Side-chain substitutions in a minibinder against a DUF5069 protein

The binder covered a surface of the Methylacidiphilum DUF5069 domain-containing protein made up of a central loop, the helices on either side of it, and neighbouring polar and hydrophobic patches. It was a minibinder of 66 residues that met this surface with two helices and a C-terminal tail.

Target sequence: MAYDPYDLTQHPPRSPRVKLGGFVLLPRAIDKGRAFLAGKVGEYKFNCPMDQRLFSFIGIGEKQFLDILSRSRSDREVLEEILKLSSLPAWQIENWSQFQQNSGPTDLESQKFFMETLQKMAPHRRDISSWFDLLDLDDYASFGGQP

Starting binder sequence: MSRFFTEEELEEIEEKHEKERAELIPYLLEELGMSEEDTEYYIYEFDFNRELKLKNGYPTSDFYGF

Folding the sequences together gives this model.
Amino acid sequence: MAYDPYDLTQHPPRSPRVKLGGFVLLPRAIDKGRAFLAGKVGEYKFNCPMDQRLFSFIGIGEKQFLDILSRSRSDREVLEEILKLSSLPAWQIENWSQFQQNSGPTDLESQKFFMETLQKMAPHRRDISSWFDLLDLDDYASFGGQP
Amino acid sequence: MSRFFTEEELEEIEEKHEKERAELIPYLLEELGMSEEDTEYYIYEFDFNRELKLKNGYPTSDFYGF
């Protein structure tokens, strides 16, 4: 079978750490959004909390993002549309991205969820501390990876 | 003095954090059965993650799940 980059029943989306135009999470959201539009999102959820962090920062909603995807064929075209809609300077995008990739749980319920998920998936790991760490681990484990 | 929060806001945030921290420690040790060393590590991360948000002016509430 040919590789379909937007078939999330067969492989994970791009890592949350991959950047487009300085935005972390954006390539991942594109993969999930295209998979959602194609009916191939698998067990991933479009408009999850991490997608919402991105949309909130840009100042759009999930429906606007899907509309952009439906009108574009490339990452470049998606980025161009996003930059037309936002007034974010490059330094602000970079600071936001650095914060996001280092961010971990900050309240009791989030920390409980984080630890329960990690204990279930890979209780022996001592180096999983950020949300992006947990996402990468979950992607790996979801398709036969042994954490 | 924080650029993003008043002294009163910081005190309220700190009080809430200490209450949650006090509940989190026995949860990790007793409910999840974690070692003291691992518990200390994740409590350090819990404190650090909050400080990172405060220094950058982000809300202390979190979106959990993914």
């Amino acid at each position: 079978m040919a590789y379909d980059p937007y078939d999330l029943t067969q492989h994970p989306p791009r890592s949350p750490r991959v950047k487009l135009g300085g935005f972390v999470l954006l390539p991942r959201a594109i993969d999930k959004g295209r998979a959602f539009l194609a009916g191939k999102v698998g067990e991933y959820k479009f408009n999850c909390p991490m997608d919402q962090r991105l949309f909130s920062f840009i100042g759009i909603g999930e429906k606007q993002f899907l509309d952009i995807l439906s009108r574009s064929r490339s990452d470049r075209e998606v980025l161009e549309e996003i930059l037309k809609l936002s007034s974010l300077p490059a330094w602000q995008i970079e600071n936001w991205s650095q914060f996001q990739q280092n961010s971990g749980p900050t309240d009791l319920e989030s920390q409980k969820f984080f630890m329960e998920t990690l204990q279930k998936m890979a209780p022996h790991r001592r180096d999983i501390s950020s949300w992006f760490d947990l996402l990468d681990l979950d992607d790996y484990a979801s398709f036969g990876g042994q954490p | 003095m924080s650029r993003f929060f008043t002294e009163e806001e910081l005190e309220e945030i700190e009080e809430k954090h200490e209450k949650e921290r006090a509940e989190l420690i026995p949860y990790l040790l007793e409910e999840l059965g974690m070692s003291e060393e691992d518990t200390e590590y994740y409590i350090y991360e819990f404190d650090f993650n909050r400080e990172l948000k405060l220094k950058n002016g982000y809300p202390t509430s979190d979106f959990y799940g993914f």

All structures and outcomes here were computed, and none was confirmed by experiment. Each candidate was made from, and compared with, the best design so far, called the incumbent. Residues numbered above 66 belong to the target, and the rest belong to the binder unless stated otherwise.

The first candidate, Y42L+S61F+F66L, was a poorer predicted binder than the starting design. In the tail, Phe66 had rested against Phe113, Thr117, Leu134, Leu135 and Asp138, whereas leucine found no stable contact. In the second helix, Leu42 still reached Met115 but could not make tyrosine's hydrogen bond to the Ile128 backbone. Either loss may have mattered, while position 61 only grazed Asp107 throughout.

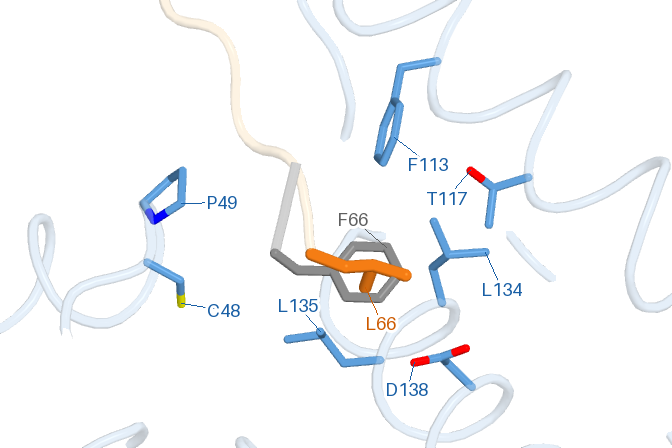
F66L is shown with target Phe113, Leu134 and Leu135, the old side chain in gray, the new one in orange and target residues in blue. Throughout, dashed lines are the polar contacts of just the one model drawn; only those that persist from model to model count as bonds in the text.

With Y27A+F46V+F63A, predicted affinity fell sharply. Tyr27 in the first helix had lain against Lys112 and hydrogen-bonded to Glu116, Phe46 in the second had covered Thr106, Asp107 and Gln111, and Phe63 had touched the target's Pro49. The candidate could not be placed reliably, plausibly because so much aromatic surface had gone at once.

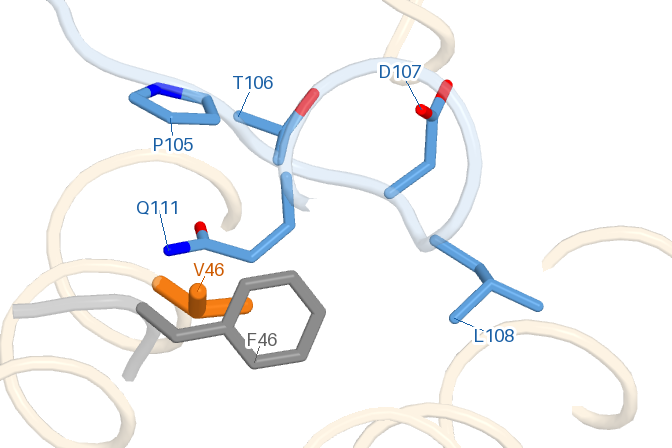
F46V is shown with target Thr106, Asp107 and Gln111.

E23W+L32Q+N56W was expected to be a much weaker binder. It replaced a glutamate paired with Lys112, a leucine against Met115 and an asparagine against Phe99. The modelled complex was too uncertain to show whether lost charge, lost hydrophobic contact or added bulk was responsible.

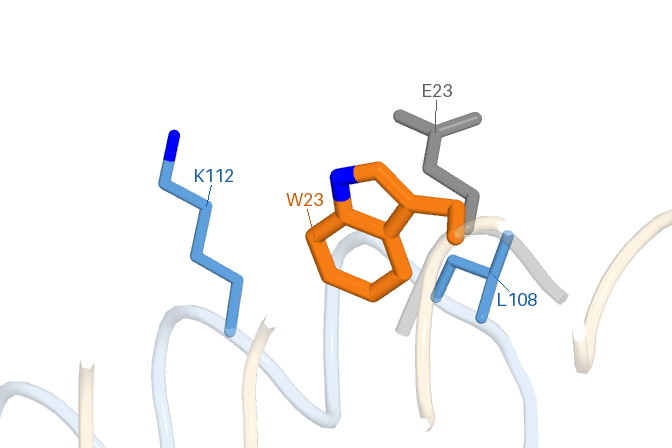
E23W is shown with target Leu108 and Lys112.

Y27V+Y58V+F66Y lowered predicted affinity. Val27 kept Lys112 but lost the hydrogen bond to Glu116, and Val58 still met Phe99. Tyr66 stayed on Phe113, Leu134 and Leu135 but left Thr117 and Asp138. Valine's short reach, or a hydroxyl on a largely hydrophobic patch, could have accounted for the drop.

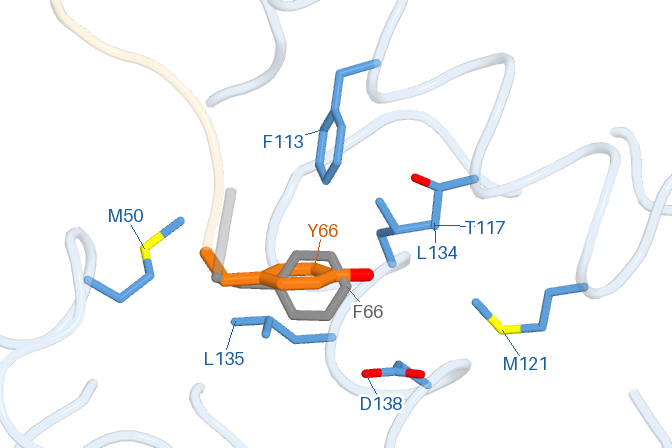
F66Y is shown with target Phe113, Thr117, Leu134 and Leu135.

For E20M+F46I+L52N, predicted affinity fell steeply. Met20 touched Leu108 without glutamate's hydrogen bond to its backbone, Ile46 kept Gln111 but let go of Thr106 and Asp107, and Asn52 lost leucine's contacts with Phe99 and Asn102. The binder also shifted, which suggested a loosened hold on the central loop around Thr106.

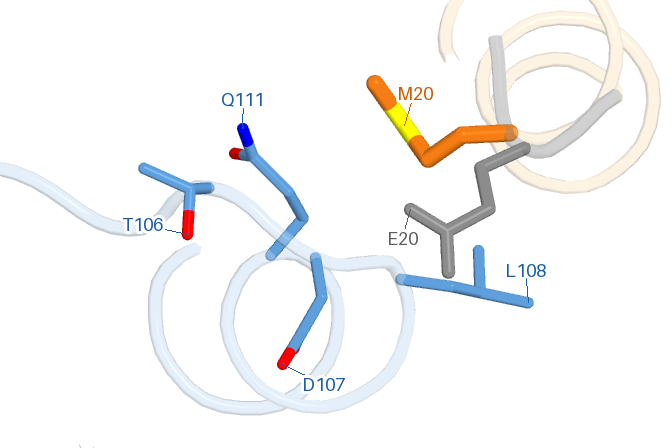
E20M is shown with target Asp107 and Leu108.

E20W+L28W+L32Y, all in the first helix, gave a far poorer predicted binder. Glu20 had bonded to the Leu108 backbone, and both leucines had leaned on Met115. Three large rings may not have fitted along this face, although no dependable arrangement emerged to confirm that.

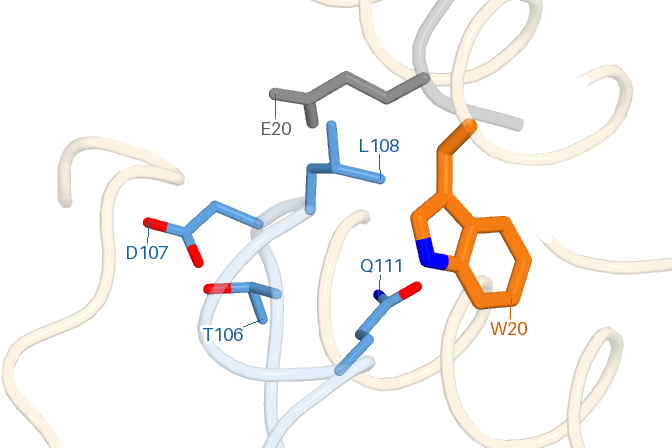
E20W is shown with target Asp107, Leu108 and Gln111.

E20K+F46L+F63M was a much poorer predicted binder. Lysine, whose charged tip cannot accept a hydrogen bond, lost the link to the Leu108 backbone. Leu46 met Gln111 and Met115 but no longer the central loop, and Met63 left the target's Pro49. Tyr27 also parted from Glu116, so the cost may have been widely spread.

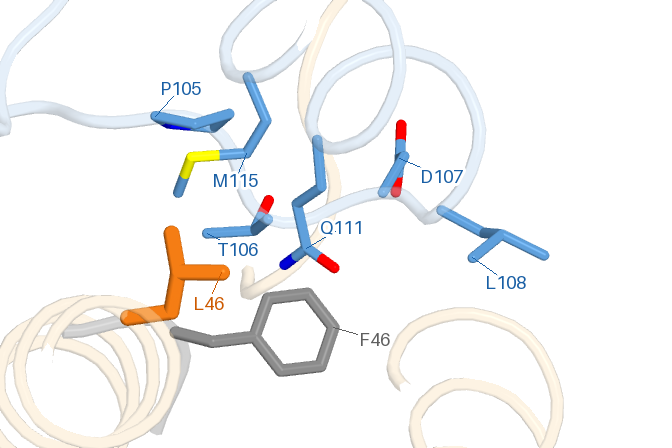
F46L is shown with target Thr106, Asp107, Gln111 and Met115.

M34F+F46Y+L52N left predicted affinity about level. Tyr46 kept the ring's contacts and hydrogen-bonded to the Leu108 backbone, which Glu20 released. Phe34, between the helices, added Gln119 to its contact with Met115, while Asn52 held Phe99 but lost Asn102. Gains and losses may have cancelled.

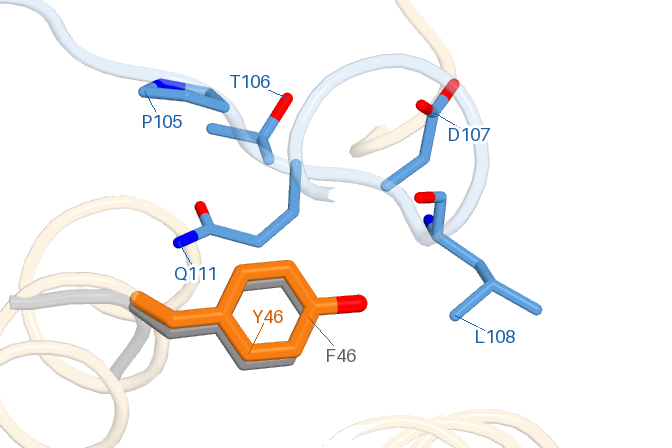
F46Y is shown with target Thr106, Asp107, Leu108 and Gln111.

L28Y+F46L+L52I was expected to bind about as well as the incumbent, still the starting design. Tyr28 kept Met115 and added a hydrogen bond to Gln111, while Ile52 came away from the target. Leu46 retained Thr106 this time, suggesting that a ring was not essential if the side chain still covered the loop.

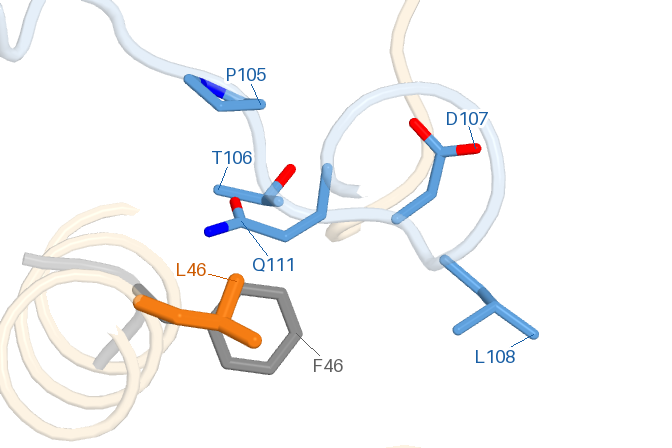
F46L is shown with target Thr106 and Gln111.

With Y41H+T60V+F63D, predicted affinity rose, and this candidate became the incumbent. His41 hydrogen-bonded to the backbone of Arg126, a residue tyrosine had only brushed. Val60 preserved a backbone bond to Thr106, and Asp63 largely gave up the target's Pro49, while neighbouring Asp62 gained a hydrogen bond to Trp131. The new polar contacts may have helped, but no single substitution could be credited.

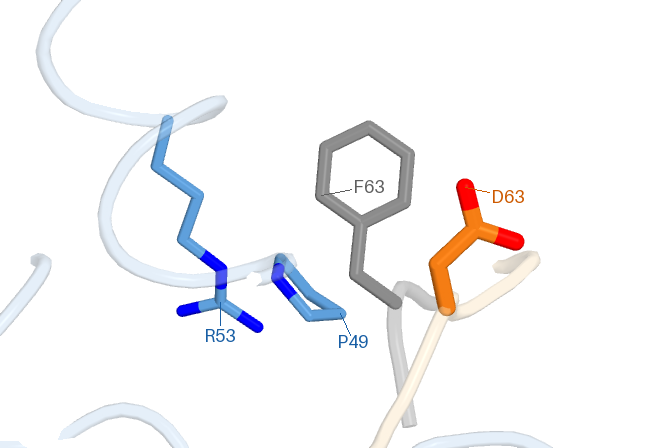
F63D is shown with target Pro49 and Arg53.

Y42M+F46V+D62T was expected to be a far weaker binder. Met42 kept Met115 and Leu118 but lost tyrosine's bond to the Arg125 backbone, and Val46 reached only Gln111. Thr62 bonded to Asp107 but surrendered aspartate's salt bridge with the target's Arg53 and its bond to Trp131. Asn49 and Val60 also released their bonds to the central loop, again suggesting that this grip mattered.

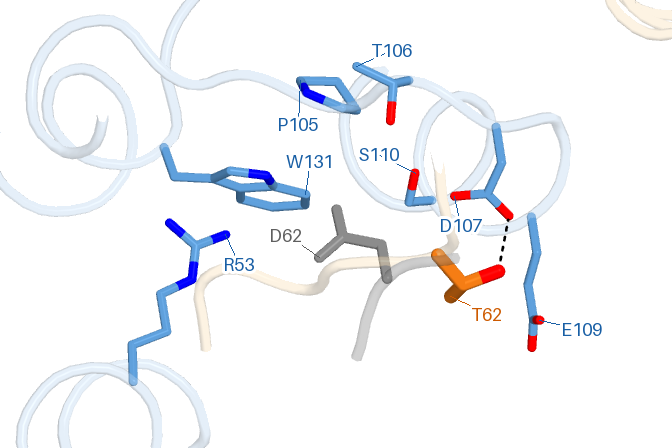
D62T is shown with target Arg53, Asp107 and Trp131.

K16R+K53A+S61G was a better predicted binder, and all three substitutions were carried forward. Arg16 made no lasting contact. Ala53 stayed against Phe99 but gave up lysine's bond to Thr106, which now bonded to the backbone of Gly61 in place of Val60. A smaller side chain and a flexible glycine may have let the tail settle against the loop.

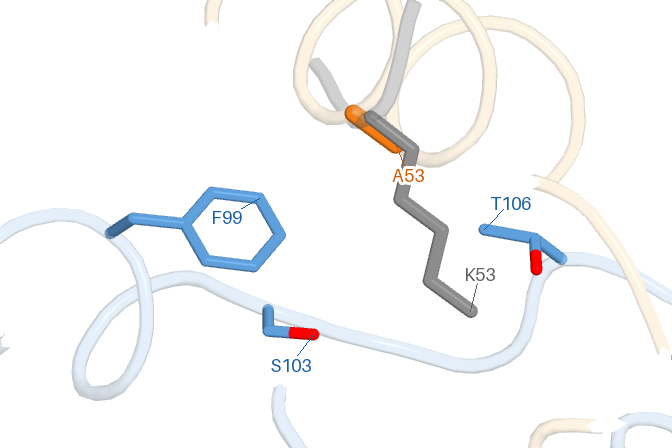
K53A is shown with target Phe99, Ser103 and Thr106.

After E23W+Y27E+D63K, predicted affinity fell a long way. Trp23 scarcely reached Leu108, and Glu27 lost tyrosine's contacts with Lys112 and Glu116, the latter perhaps through repulsion. Asp63 had by now been hydrogen-bonding to both the backbone and side chain of Thr106. Lysine did neither, and a charge complementary to nearby Asp107 apparently did not compensate.

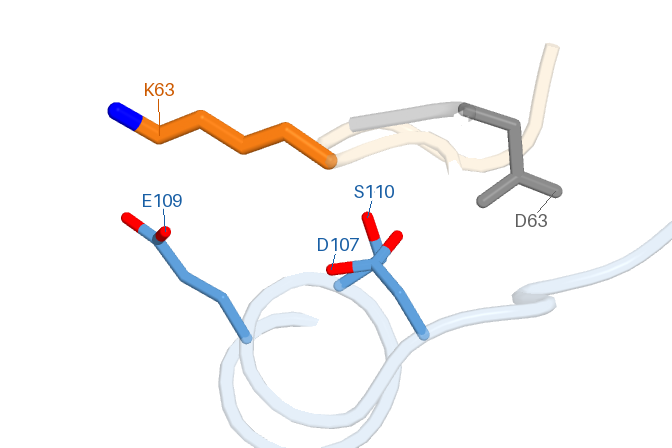
D63K is shown with target Asp107, Glu109 and Ser110, the old binder laid onto the new pose.

H41Y+A53K+G61S, which restored three starting residues, was a poorer predicted binder. Lys53 reclaimed Thr106, Ser61 lost glycine's backbone bond to it, and position 41 only skimmed the target either way. Since Arg16 remained, the result suggested that the earlier gain owed something to Ala53, Gly61 or both.

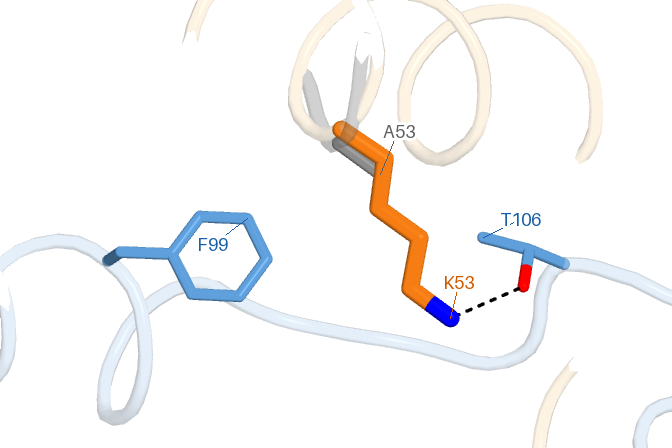
A53K is shown with target Phe99 and Thr106.

L28M+E45L+V60L made little difference to predicted affinity and was set aside. Met28 reached Gln111 as well as Met115, Leu60 sat more fully on Thr106, and Leu45 touched Ser129 without glutamate's hydrogen bond. The extra nonpolar contact brought no evident net benefit.

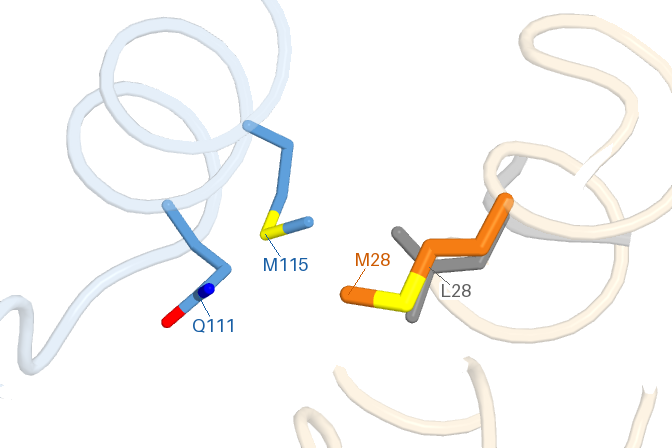
L28M is shown with target Gln111 and Met115.

L24R+D38E+F66I was expected to be a much weaker binder. Leu24 had nestled against Leu108 and Gln111, Asp38 had paired with Arg126, and Phe66 had covered the patch around Phe113. A long charged side chain at position 24 was a plausible culprit, but there was no trustworthy complex to inspect.

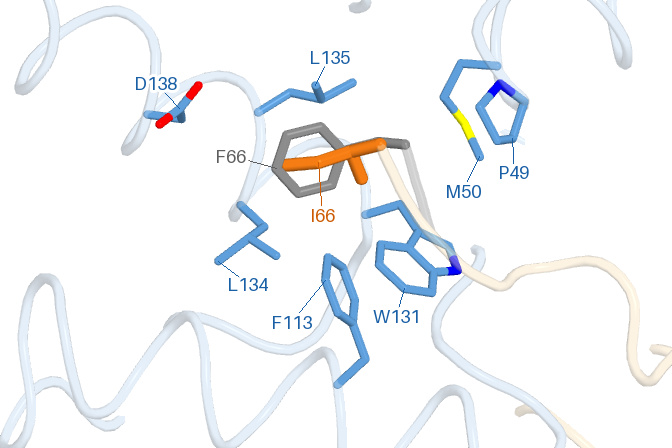
F66I is shown with target Phe113, Trp131, Leu134 and Leu135.

For F48R+R50K+F66I, predicted affinity rose, giving a new incumbent. Arg48 hydrogen-bonded to the Asn102 backbone, where phenylalanine had made no regular contact, and position 50 remained marginal. Ile66 kept Phe113, Trp131 and Leu135, trading Leu134 and Asp138 for the target's Met50. Isoleucine was therefore acceptable here, which pointed to L24R or D38E in the preceding fall.

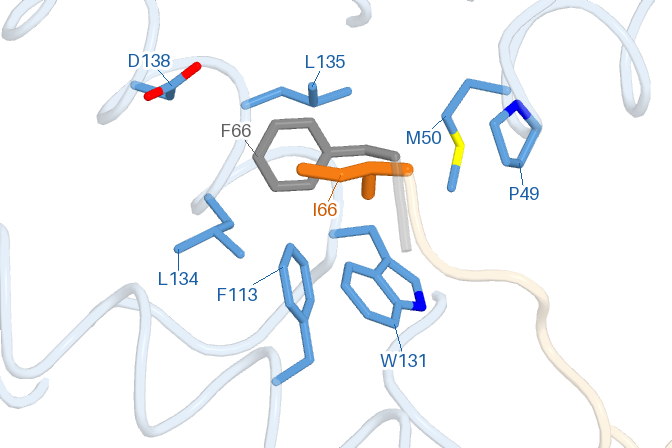
F66I is shown with target Met50, Phe113, Trp131 and Leu135.

L24A+D38P+N49S was a comparable predicted binder and was not adopted. Ala24 withdrew from Leu108 and Gln111, and Ser49 bonded to the backbone of Gly104 instead of Pro105. Pro38 could not form a salt bridge with Arg126, but Glu37 took it over. These replacement contacts may have cushioned the losses.

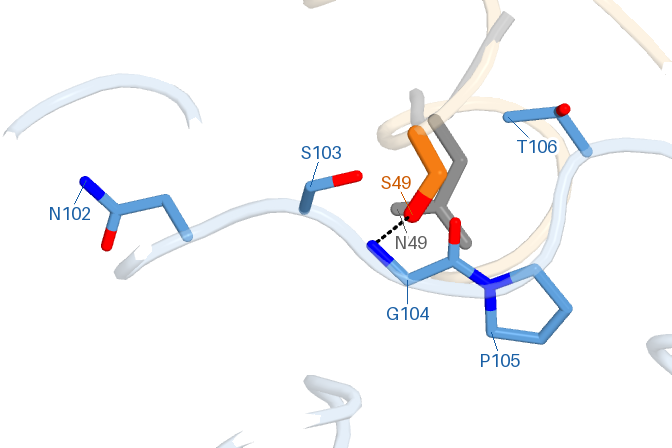
N49S is shown with target Gly104 and Pro105.

With E45L+N56K+Y64Q, predicted affinity held steady and the incumbent stayed. Leu45 again lacked the hydrogen bond to Ser129, while Lys56 kept Phe99 and added a bond to Asn95, perhaps an even exchange. Position 64 hardly engaged the target before or after.

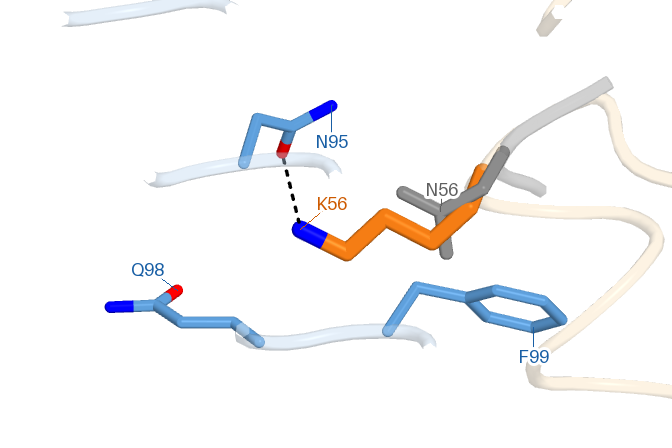
N56K is shown with target Asn95, Gln98 and Phe99.

The best design overall carried K16R+Y41H+F48R+R50K+K53A+T60V+S61G+F63D+F66I. It was a far better predicted binder than the start, and its interface was modelled with confidence.

Final binder sequence: MSRFFTEEELEEIEERHEKERAELIPYLLEELGMSEEDTEHYIYEFDRNKELALKNGYPVGDDYGI

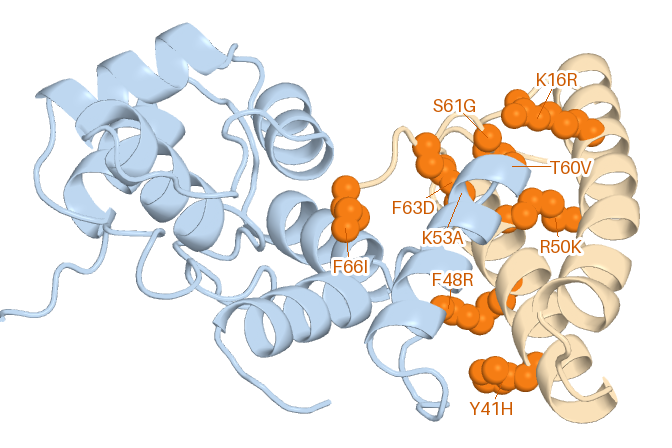
The whole final complex is shown with the target in pale blue, the binder in pale orange and the side chains that differ from the start as orange spheres.

The predictions favored, above all, a close hold on the target's Gly104 to Leu108 stretch. That meant hydrogen-bonding side chains at binder positions 20 and 49, a ring or possibly leucine at 46, and a small residue at 53 together with glycine at 61 and aspartates at 62 and 63. Around this core, they favored tyrosine at 27 for Lys112 and Glu116, tyrosine at 42 and nonpolar residues at 32 and 34 for Met115, an acid near Arg126, arginine at 48 for the Asn102 backbone, and isoleucine or phenylalanine at 66 for the Phe113 patch.

Because substitutions came in groups, what to avoid could only be inferred. The predictions went against candidates with valine or isoleucine at 46, several large rings along the first helix, arginine at 24, lysine at 63, or replacements of Glu20, Tyr27 or Tyr42.